Side-chain substitutions in a nanobody against a MarR family regulator

The target is a MarR family transcriptional regulator, with this sequence: MTKENSPCNFEECGFNYTLALINGKYKMSILYCLFRYEIVRYNELKRFLSSISFKTLTNTLRELENDGLIIRKEYAQIPPKVEYSLSKRGQSLIPILQAMSKWSKKDKKGKKCLN

The starting binder is a nanobody, numbered sequentially along its chain: DVQLVESGGGLVQPGGSLRLSCAASGFTFSDYDMGWFRQAPGKEREFIGAISSSGDIAYYAISERGRFTISRDNSKNTLYLQMNSLRPEDTAVYYCAALGQETGALRRAENYDYWGQGTLVTVSS

The two are predicted to dock like this:
Amino acid sequence: MTKENSPCNFEECGFNYTLALINGKYKMSILYCLFRYEIVRYNELKRFLSSISFKTLTNTLRELENDGLIIRKEYAQIPPKVEYSLSKRGQSLIPILQAMSKWSKKDKKGKKCLN
Amino acid sequence: DVQLVESGGGLVQPGGSLRLSCAASGFTFSDYDMGWFRQAPGKEREFIGAISSSGDIAYYAISERGRFTISRDNSKNTLYLQMNSLRPEDTAVYYCAALGQETGALRRAENYDYWGQGTLVTVSS
Repeated sequence: MTKENSPCNFEECGFNYTLALINGKYKMSILYCLFRYEIVRYNELKRFLSSISFKTLTNTLRELENDGLIIRKEYAQIPPKVEYSLSKRGQSLIPILQAMSKWSKKDKKGKKCLN
Repeated sequence: DVQLVESGGGLVQPGGSLRLSCAASGFTFSDYDMGWFRQAPGKEREFIGAISSSGDIAYYAISERGRFTISRDNSKNTLYLQMNSLRPEDTAVYYCAALGQETGALRRAENYDYWGQGTLVTVSS
């Protein structure tokens, strides 16, 4: 056992660890939808993120599930129903999602001051 | 002063339809996500659905039977709830609400800052 004293550099720790987990065009958007709507079906996600392809949506959901950020629940019924929600780990990212939304509201306030 | 005023409630027979309106004033309506809630006698307030500030996305917490549709007209500062195939179980006071500036989950009533006084819908033969 020898690695516990390895220094954490900027690229390996902190910000980059988080970035690697959520990086990509649609991951944060999917997490945001699951934060706001709590339980969402596949076709609802496609409708909310209308520019995403079905292939990209499926692959992105698989990545998020493999990283333990979302839960996929399948119901054996007719027609089949698949629901997505945030895991506990995914919920821990909610403050980040809220900060992004809060920042955009401040940035957009400049438009209210136009004459 | 912010105001939300619901209208369009009343008595309707089972199987009938109603369109509720919510007129908004005192704030920039087009900046807010909006929600509909209802409260039946003796029950807790229930989330019906919400619509994004642009009107492009609507989400419904009530079972999807195609009975309820939420829409908005930002040019008229008005939110709508179209209710079809009404049942006695739909009898309730219906409220519109504006989601608060801090982003939160849509079905949580505590996340809504502005509320209307409600309009009564009674479904009875």

All structures and outcomes here are computed predictions, and none has been confirmed by experiment.

The first variant carries I57→Y in the binder's CDR2 loop. Here the substitution keeps predicted binding about steady. Isoleucine rests against target F48, whereas tyrosine only grazes it, so the larger aromatic side chain appears to offer no advantage. The starting design remains the running best.

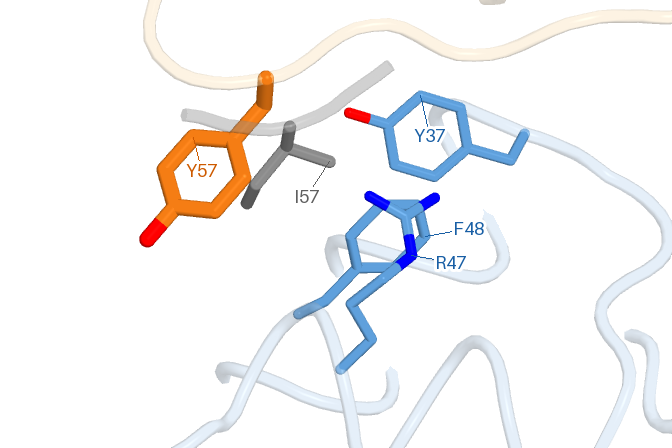
I57→Y is shown with the old side chain in gray, the new one in orange, and target Y37, R47 and F48 in blue. Dashes in these pictures mark polar contacts in a single prediction; the text counts only contacts that most of the models share.

L99→I, in CDR3, seems to enhance predicted affinity. Both isomers only brush target R36, but the neighboring loop residues change partners. The backbone of binder G100 gains a hydrogen bond to target R36, and that of binder Q101 trades target K105 for Y32 and R36, while binder T103 loses its packing against target Y32 and F35. Isoleucine branches closer to the backbone than leucine and may help by shaping the loop. This variant becomes the running best.

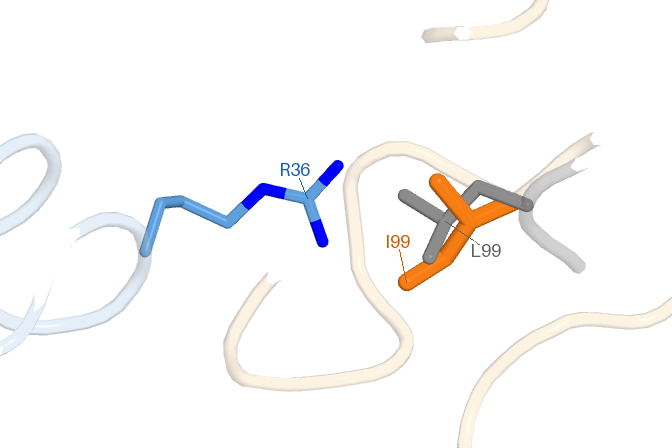
L99→I is shown beside target R36.

Our model estimates that A105→R, in CDR3, diminishes binding. Alanine sits against target E38, while arginine lies on target F35 and the binder shifts position. Binder E102 loses its contacts with target Q98 and K102 and packs against target K105. The long side chain probably cannot fit where alanine does without disturbing the loop, and A105 stays.

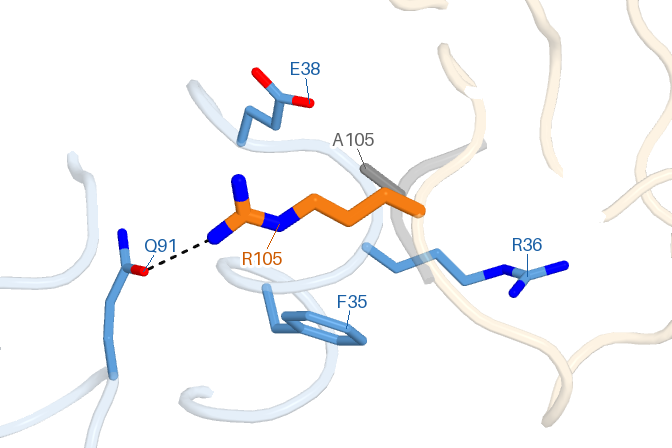
A105→R is shown with target F35, R36, E38 and Q91.

With I57→V/R107→L/R108→N included, spanning CDR2 and CDR3, the binder is expected to underperform the running best. Valine keeps the contact with target F48 and adds target Y37. Both arginines, however, give up salt bridges to target E38: leucine only skims the surface, and asparagine finds no lasting partner. Losing positive charge beside the glutamate is the likeliest cause, although the substitutions are not tested separately. None is kept.

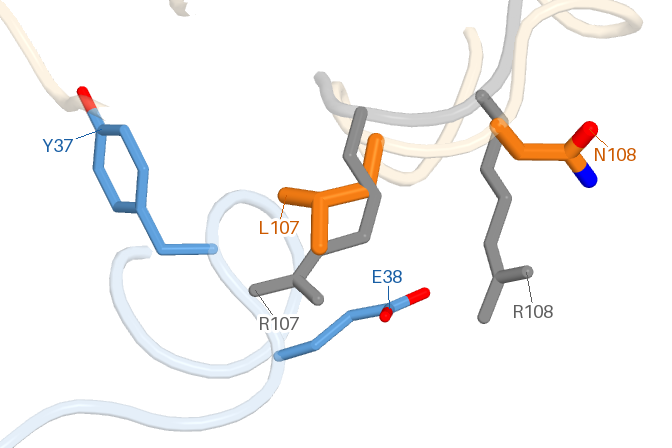
R107→L/R108→N is shown with target Y37 and E38.

In the T103→N variant, predicted affinity for the target is roughly maintained. This CDR3 threonine makes only glancing contact with target F35, R36 and Q98, and the asparagine forms a backbone hydrogen bond to target R36. Either small polar residue seems acceptable here, and the running best is unchanged.

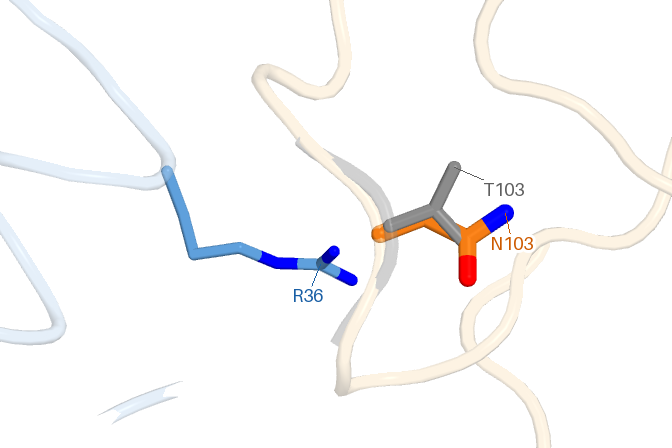
T103→N is shown next to target R36.

Here Y59→L/E102→F/T103→S, across CDR2 and CDR3, raises predicted binding. Binder residue 59 moves from target Y37 to E38. Binder E102 contacts target Q98 and K102 and forms a salt bridge with target K105, whereas the phenylalanine lies against target Y32 and S101. Serine, like the threonine before it, touches the target only lightly.

The binder also settles differently. Its D33 and S52 engage target Y37 and its D56 pairs with target R47, while its A105 and R108 lose contacts with target E38 and its L106 loses a backbone hydrogen bond to target R36. Placing an aromatic ring against a tyrosine is a plausible source of the gain, but this variant alone cannot assign the credit. All three substitutions enter the running best.

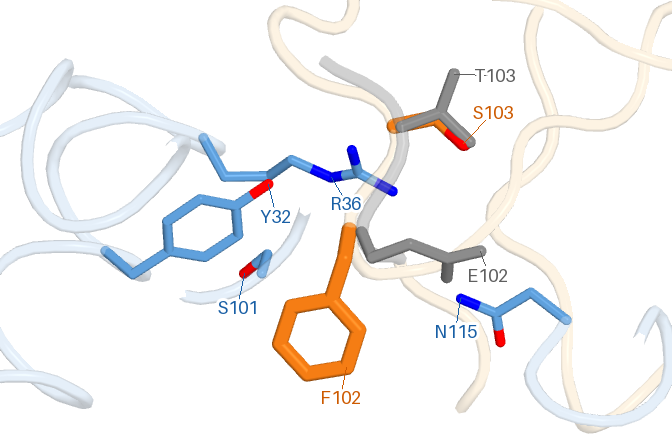
E102→F/T103→S is shown with target Y32, R36 and S101, the old binder laid onto the new pose.

L59→W/F102→L/R107→E seems to diminish modelled affinity. Tryptophan leaves target E38 for Y37, E44 and F48, and leucine at 102 retains target Y32 and S101 while adding Q98. The binder shifts, recovering the earlier contacts of its A105, L106 and R108 and losing those just gained by its D33, S52 and D56. At binder position 107, a salt bridge to target E38 gives way to a negative charge facing another. That repulsion may outweigh the added packing, though the other substitutions could contribute. The running best stands.

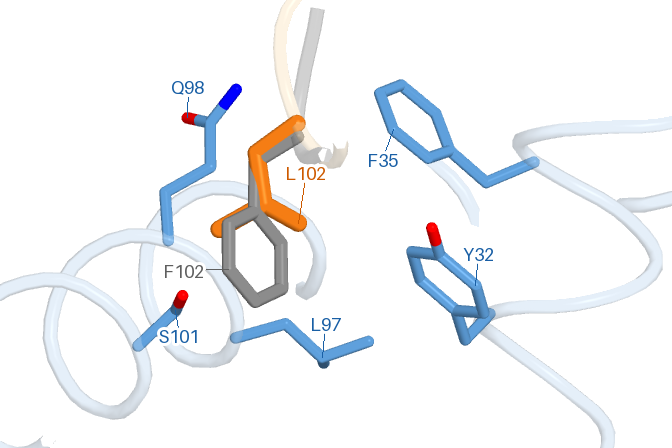
F102→L is shown with target Y32, F35, L97, Q98 and S101, the old binder laid onto the new pose.

Our model estimates that G100→S, in CDR3, weakens binding. The backbone hydrogen bond to target R36 survives, so the contacts do not explain the loss. Glycine can adopt backbone angles that other residues find costly, and the loop may need that freedom. G100 is retained.

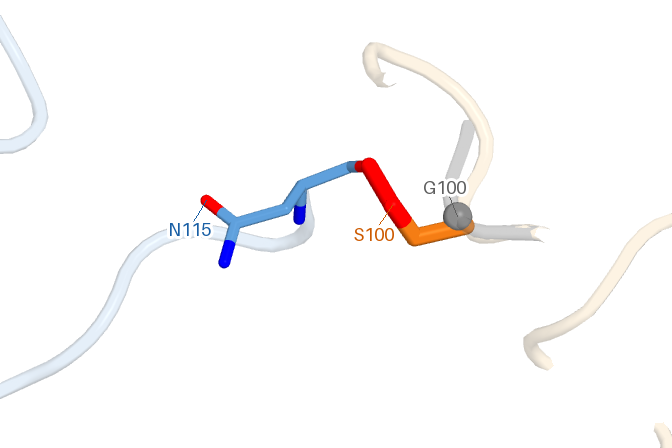
G100→S is shown with target N115.

With D31→E in CDR1, the binder is expected to track the running best closely. Aspartate just reaches target N115, and glutamate has no consistent contact. Binder R107 also loses its packing against target E38, at little apparent cost. Position 31 seems peripheral, and the substitution is not carried forward.

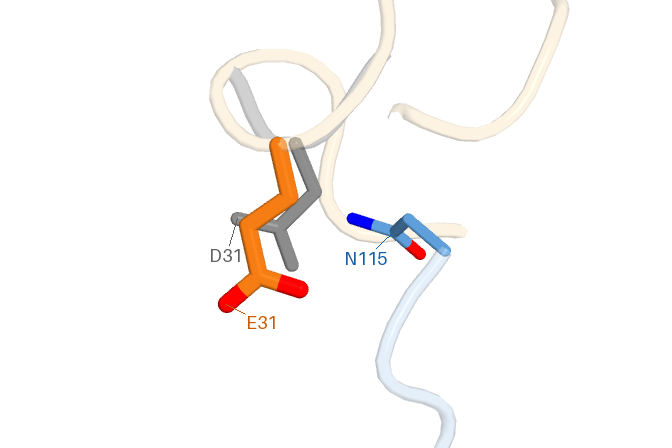
D31→E is shown with target N115.

For the I99→L variant, which restores the starting residue, predicted affinity decreases. Leucine packs more fully against target R36 than isoleucine does, and binder F102 gains a backbone hydrogen bond to target Y32, so the contacts alone would suggest the opposite. Isoleucine is now preferred in two different backgrounds, consistent with an effect on loop shape, and it stays.

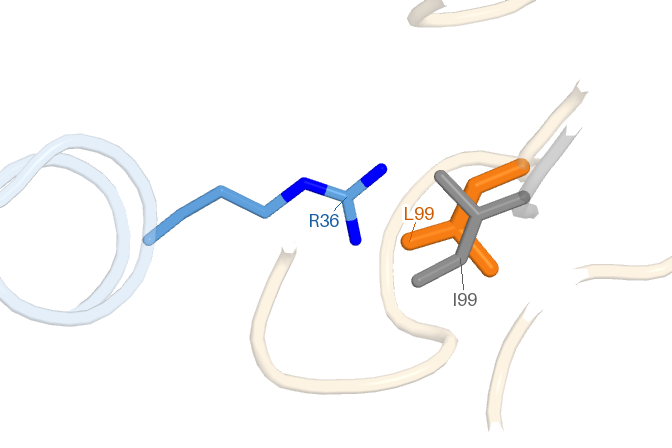
I99→L is shown beside target R36.

Here G100→D lowers computed binding. Aspartate preserves the backbone hydrogen bond to target R36 and even adds a salt bridge to target K105. As with serine, the cost probably lies in giving up glycine, and a favorable charge pair does not appear to repay it. The running best keeps G100.

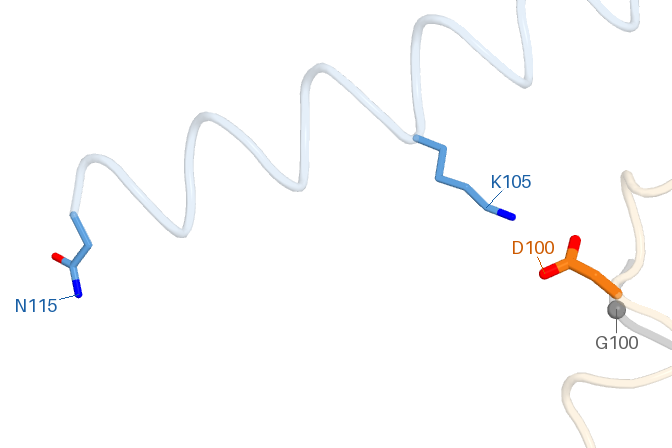
G100→D is shown with target K105 and N115.

F102→S seems to diminish predicted affinity sharply. Phenylalanine presses against target Y32 and S101, which serine hardly reaches. Because this substitution comes alone, it points to the ring as a major contributor, probably through the broad nonpolar face it lays on these helical residues. F102 stays.

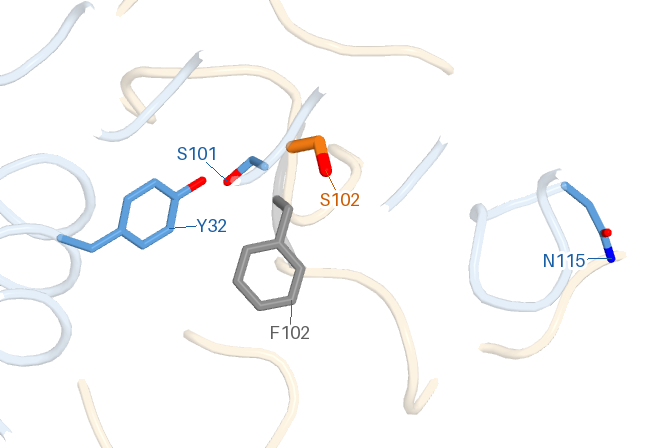
F102→S is shown with target Y32, S101 and N115.

Our model estimates that F102→L/G104→E/R107→H, all in CDR3, greatly reduces binding. Leucine packs against target Y32 and K112 instead of Y32 and S101, and makes backbone hydrogen bonds to target Y32 and R36. Glutamate at 104 keeps glycine's backbone bond to target R36, but binder G100 loses its own. Histidine, shorter than arginine and mostly uncharged, forms no salt bridge to target E38. The lost ring, flexibility and charge could each matter, and the variant is set aside.

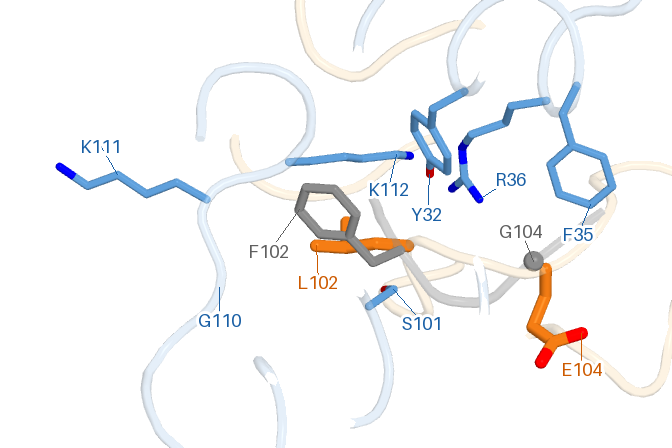
F102→L/G104→E is shown with target Y32, F35, R36, S101 and K112.

As long as G100→L is included, the binder is predicted to fall far short of the running best. Glycine bonds through its backbone to target R36, but the leucine variant cannot be placed reliably on the target, so its contacts are unknown. Taken with serine and aspartate, this suggests a position that tolerates side chains poorly, and a bulky one least. Glycine remains.

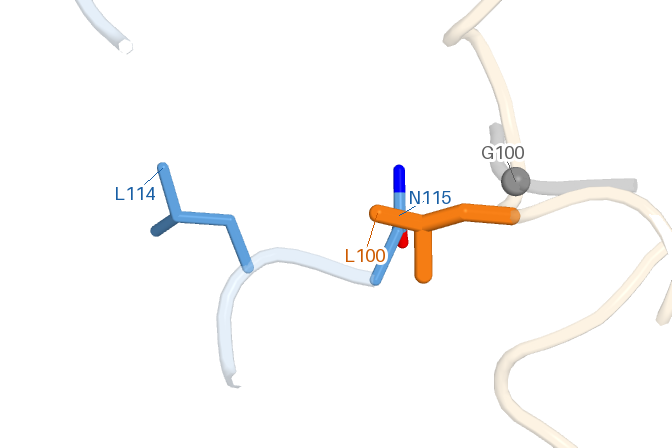
G100→L is shown with target L114 and N115, the variant laid onto the earlier design's pose.

In the D33→N variant, altered in CDR1, predicted affinity decreases steeply. Aspartate forms a salt bridge with target R36 and both packs against and hydrogen bonds to target Y37. Asparagine keeps only the hydrogen bond. Nearby, binder S52 and L59 gain contacts with target Y37, and binder I57 moves from target E44 to V40. Since the two side chains are nearly the same size, the missing negative charge is the likely cause, and D33 is kept.

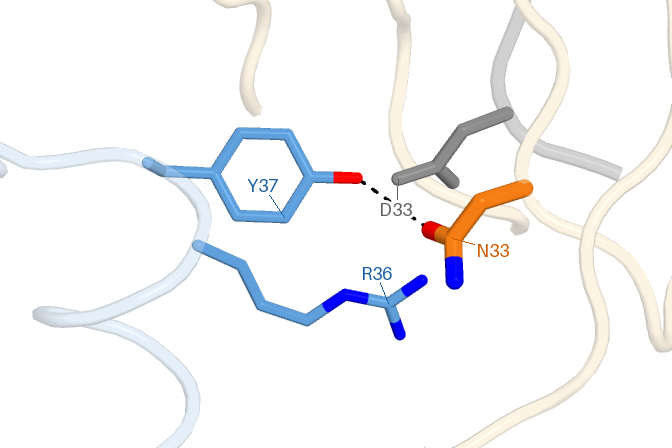
D33→N is shown with target R36 and Y37.

Here F102→V lowers predicted binding by a wide margin. Valine only grazes target Y32, S101 and K105, and binder I57 loses contact with target E44. Being hydrophobic is apparently not enough: valine, like serine, seems too short to cover the surface that phenylalanine occupies. The running best is unchanged.

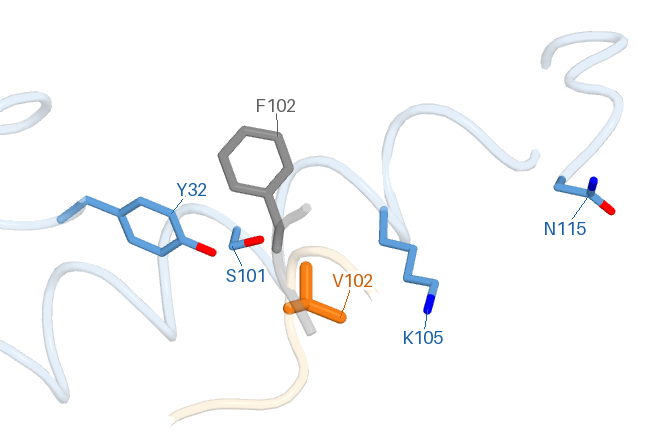
F102→V is shown with target Y32, S101 and K105.

S52→R/S103→F/L106→D, in CDR2 and CDR3, seems to diminish modelled affinity severely. In the running best, binder S52 rests on target Y37, binder S103 lightly touches target Y32 and R36, and binder L106 lies against target R36 and Y37. The variant has no trustworthy bound arrangement to compare. Crowding where the serines were, or a charge in place of a packing leucine, could be responsible. None of these substitutions is kept.

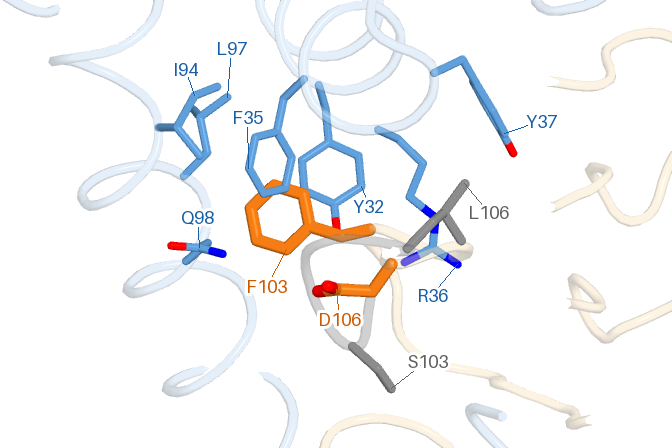
S103→F/L106→D is shown with target Y32, F35, R36 and Y37, the variant laid onto the earlier design's pose.

Our model estimates that L59→Y, a return to the starting CDR2 residue, boosts binding. Leucine lies against target E38, whereas tyrosine meets the ring of target Y37. The binder shifts: its Q101 gains a hydrogen bond to target Y32, and its F102 reaches the hydrophobic target residues I94 and L97. These gains seem to outweigh losing the hydrogen bond from binder D33 and the packing from binder S52 to target Y37, along with the salt bridge from binder D56 to target R47. Tyrosine is carried forward, and the earlier gain from Y59→L/E102→F/T103→S appears to have come despite the leucine.

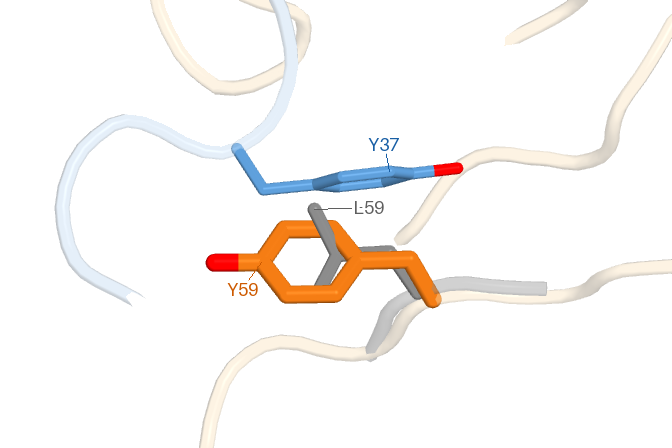
L59→Y is shown with target Y37, the old binder laid onto the new pose.

This variant is the best overall. It differs from the start by L99→I/E102→F/T103→S and is predicted to bind far better, with a confidently modelled interface. Its sequence is: DVQLVESGGGLVQPGGSLRLSCAASGFTFSDYDMGWFRQAPGKEREFIGAISSSGDIAYYAISERGRFTISRDNSKNTLYLQMNSLRPEDTAVYYCAAIGQFSGALRRAENYDYWGQGTLVTVSS

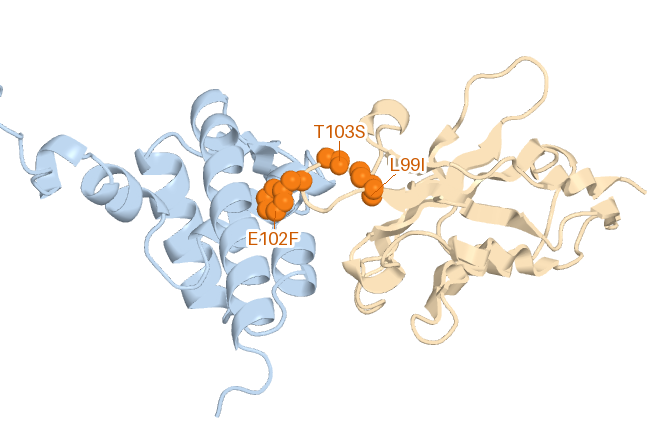
The whole final complex is shown with the target in pale blue, the binder in pale orange, and binder I99, F102 and S103 as orange spheres.

The predictions favor a binder that matches the charges along target R36, Y37 and E38 and puts an aromatic ring on the neighboring helical surface. Binder position 33 should be acidic to pair with target R36. Arginines at binder 107 and 108 complement target E38, though the evidence for them comes only from combined substitutions. Phenylalanine at binder 102 covers target Y32, I94, L97, Q98 and S101, and tyrosine at binder 59 suits target Y37. Binder I57, A105 and L106 add packing against target F48, E38 and Y37, respectively.

The shape of CDR3 seems to matter too, since the backbones of binder G100, G104 and L106 all bond to target R36. The predictions favor isoleucine over leucine at binder 99 and glycine at 100, accept a small polar residue at 103, and are indifferent to the single substitutions tried at 31 and 57. They argue against neutralizing D33, shrinking F102, adding a side chain at 100, placing a long arginine at 105, or removing the positive charge that faces target E38.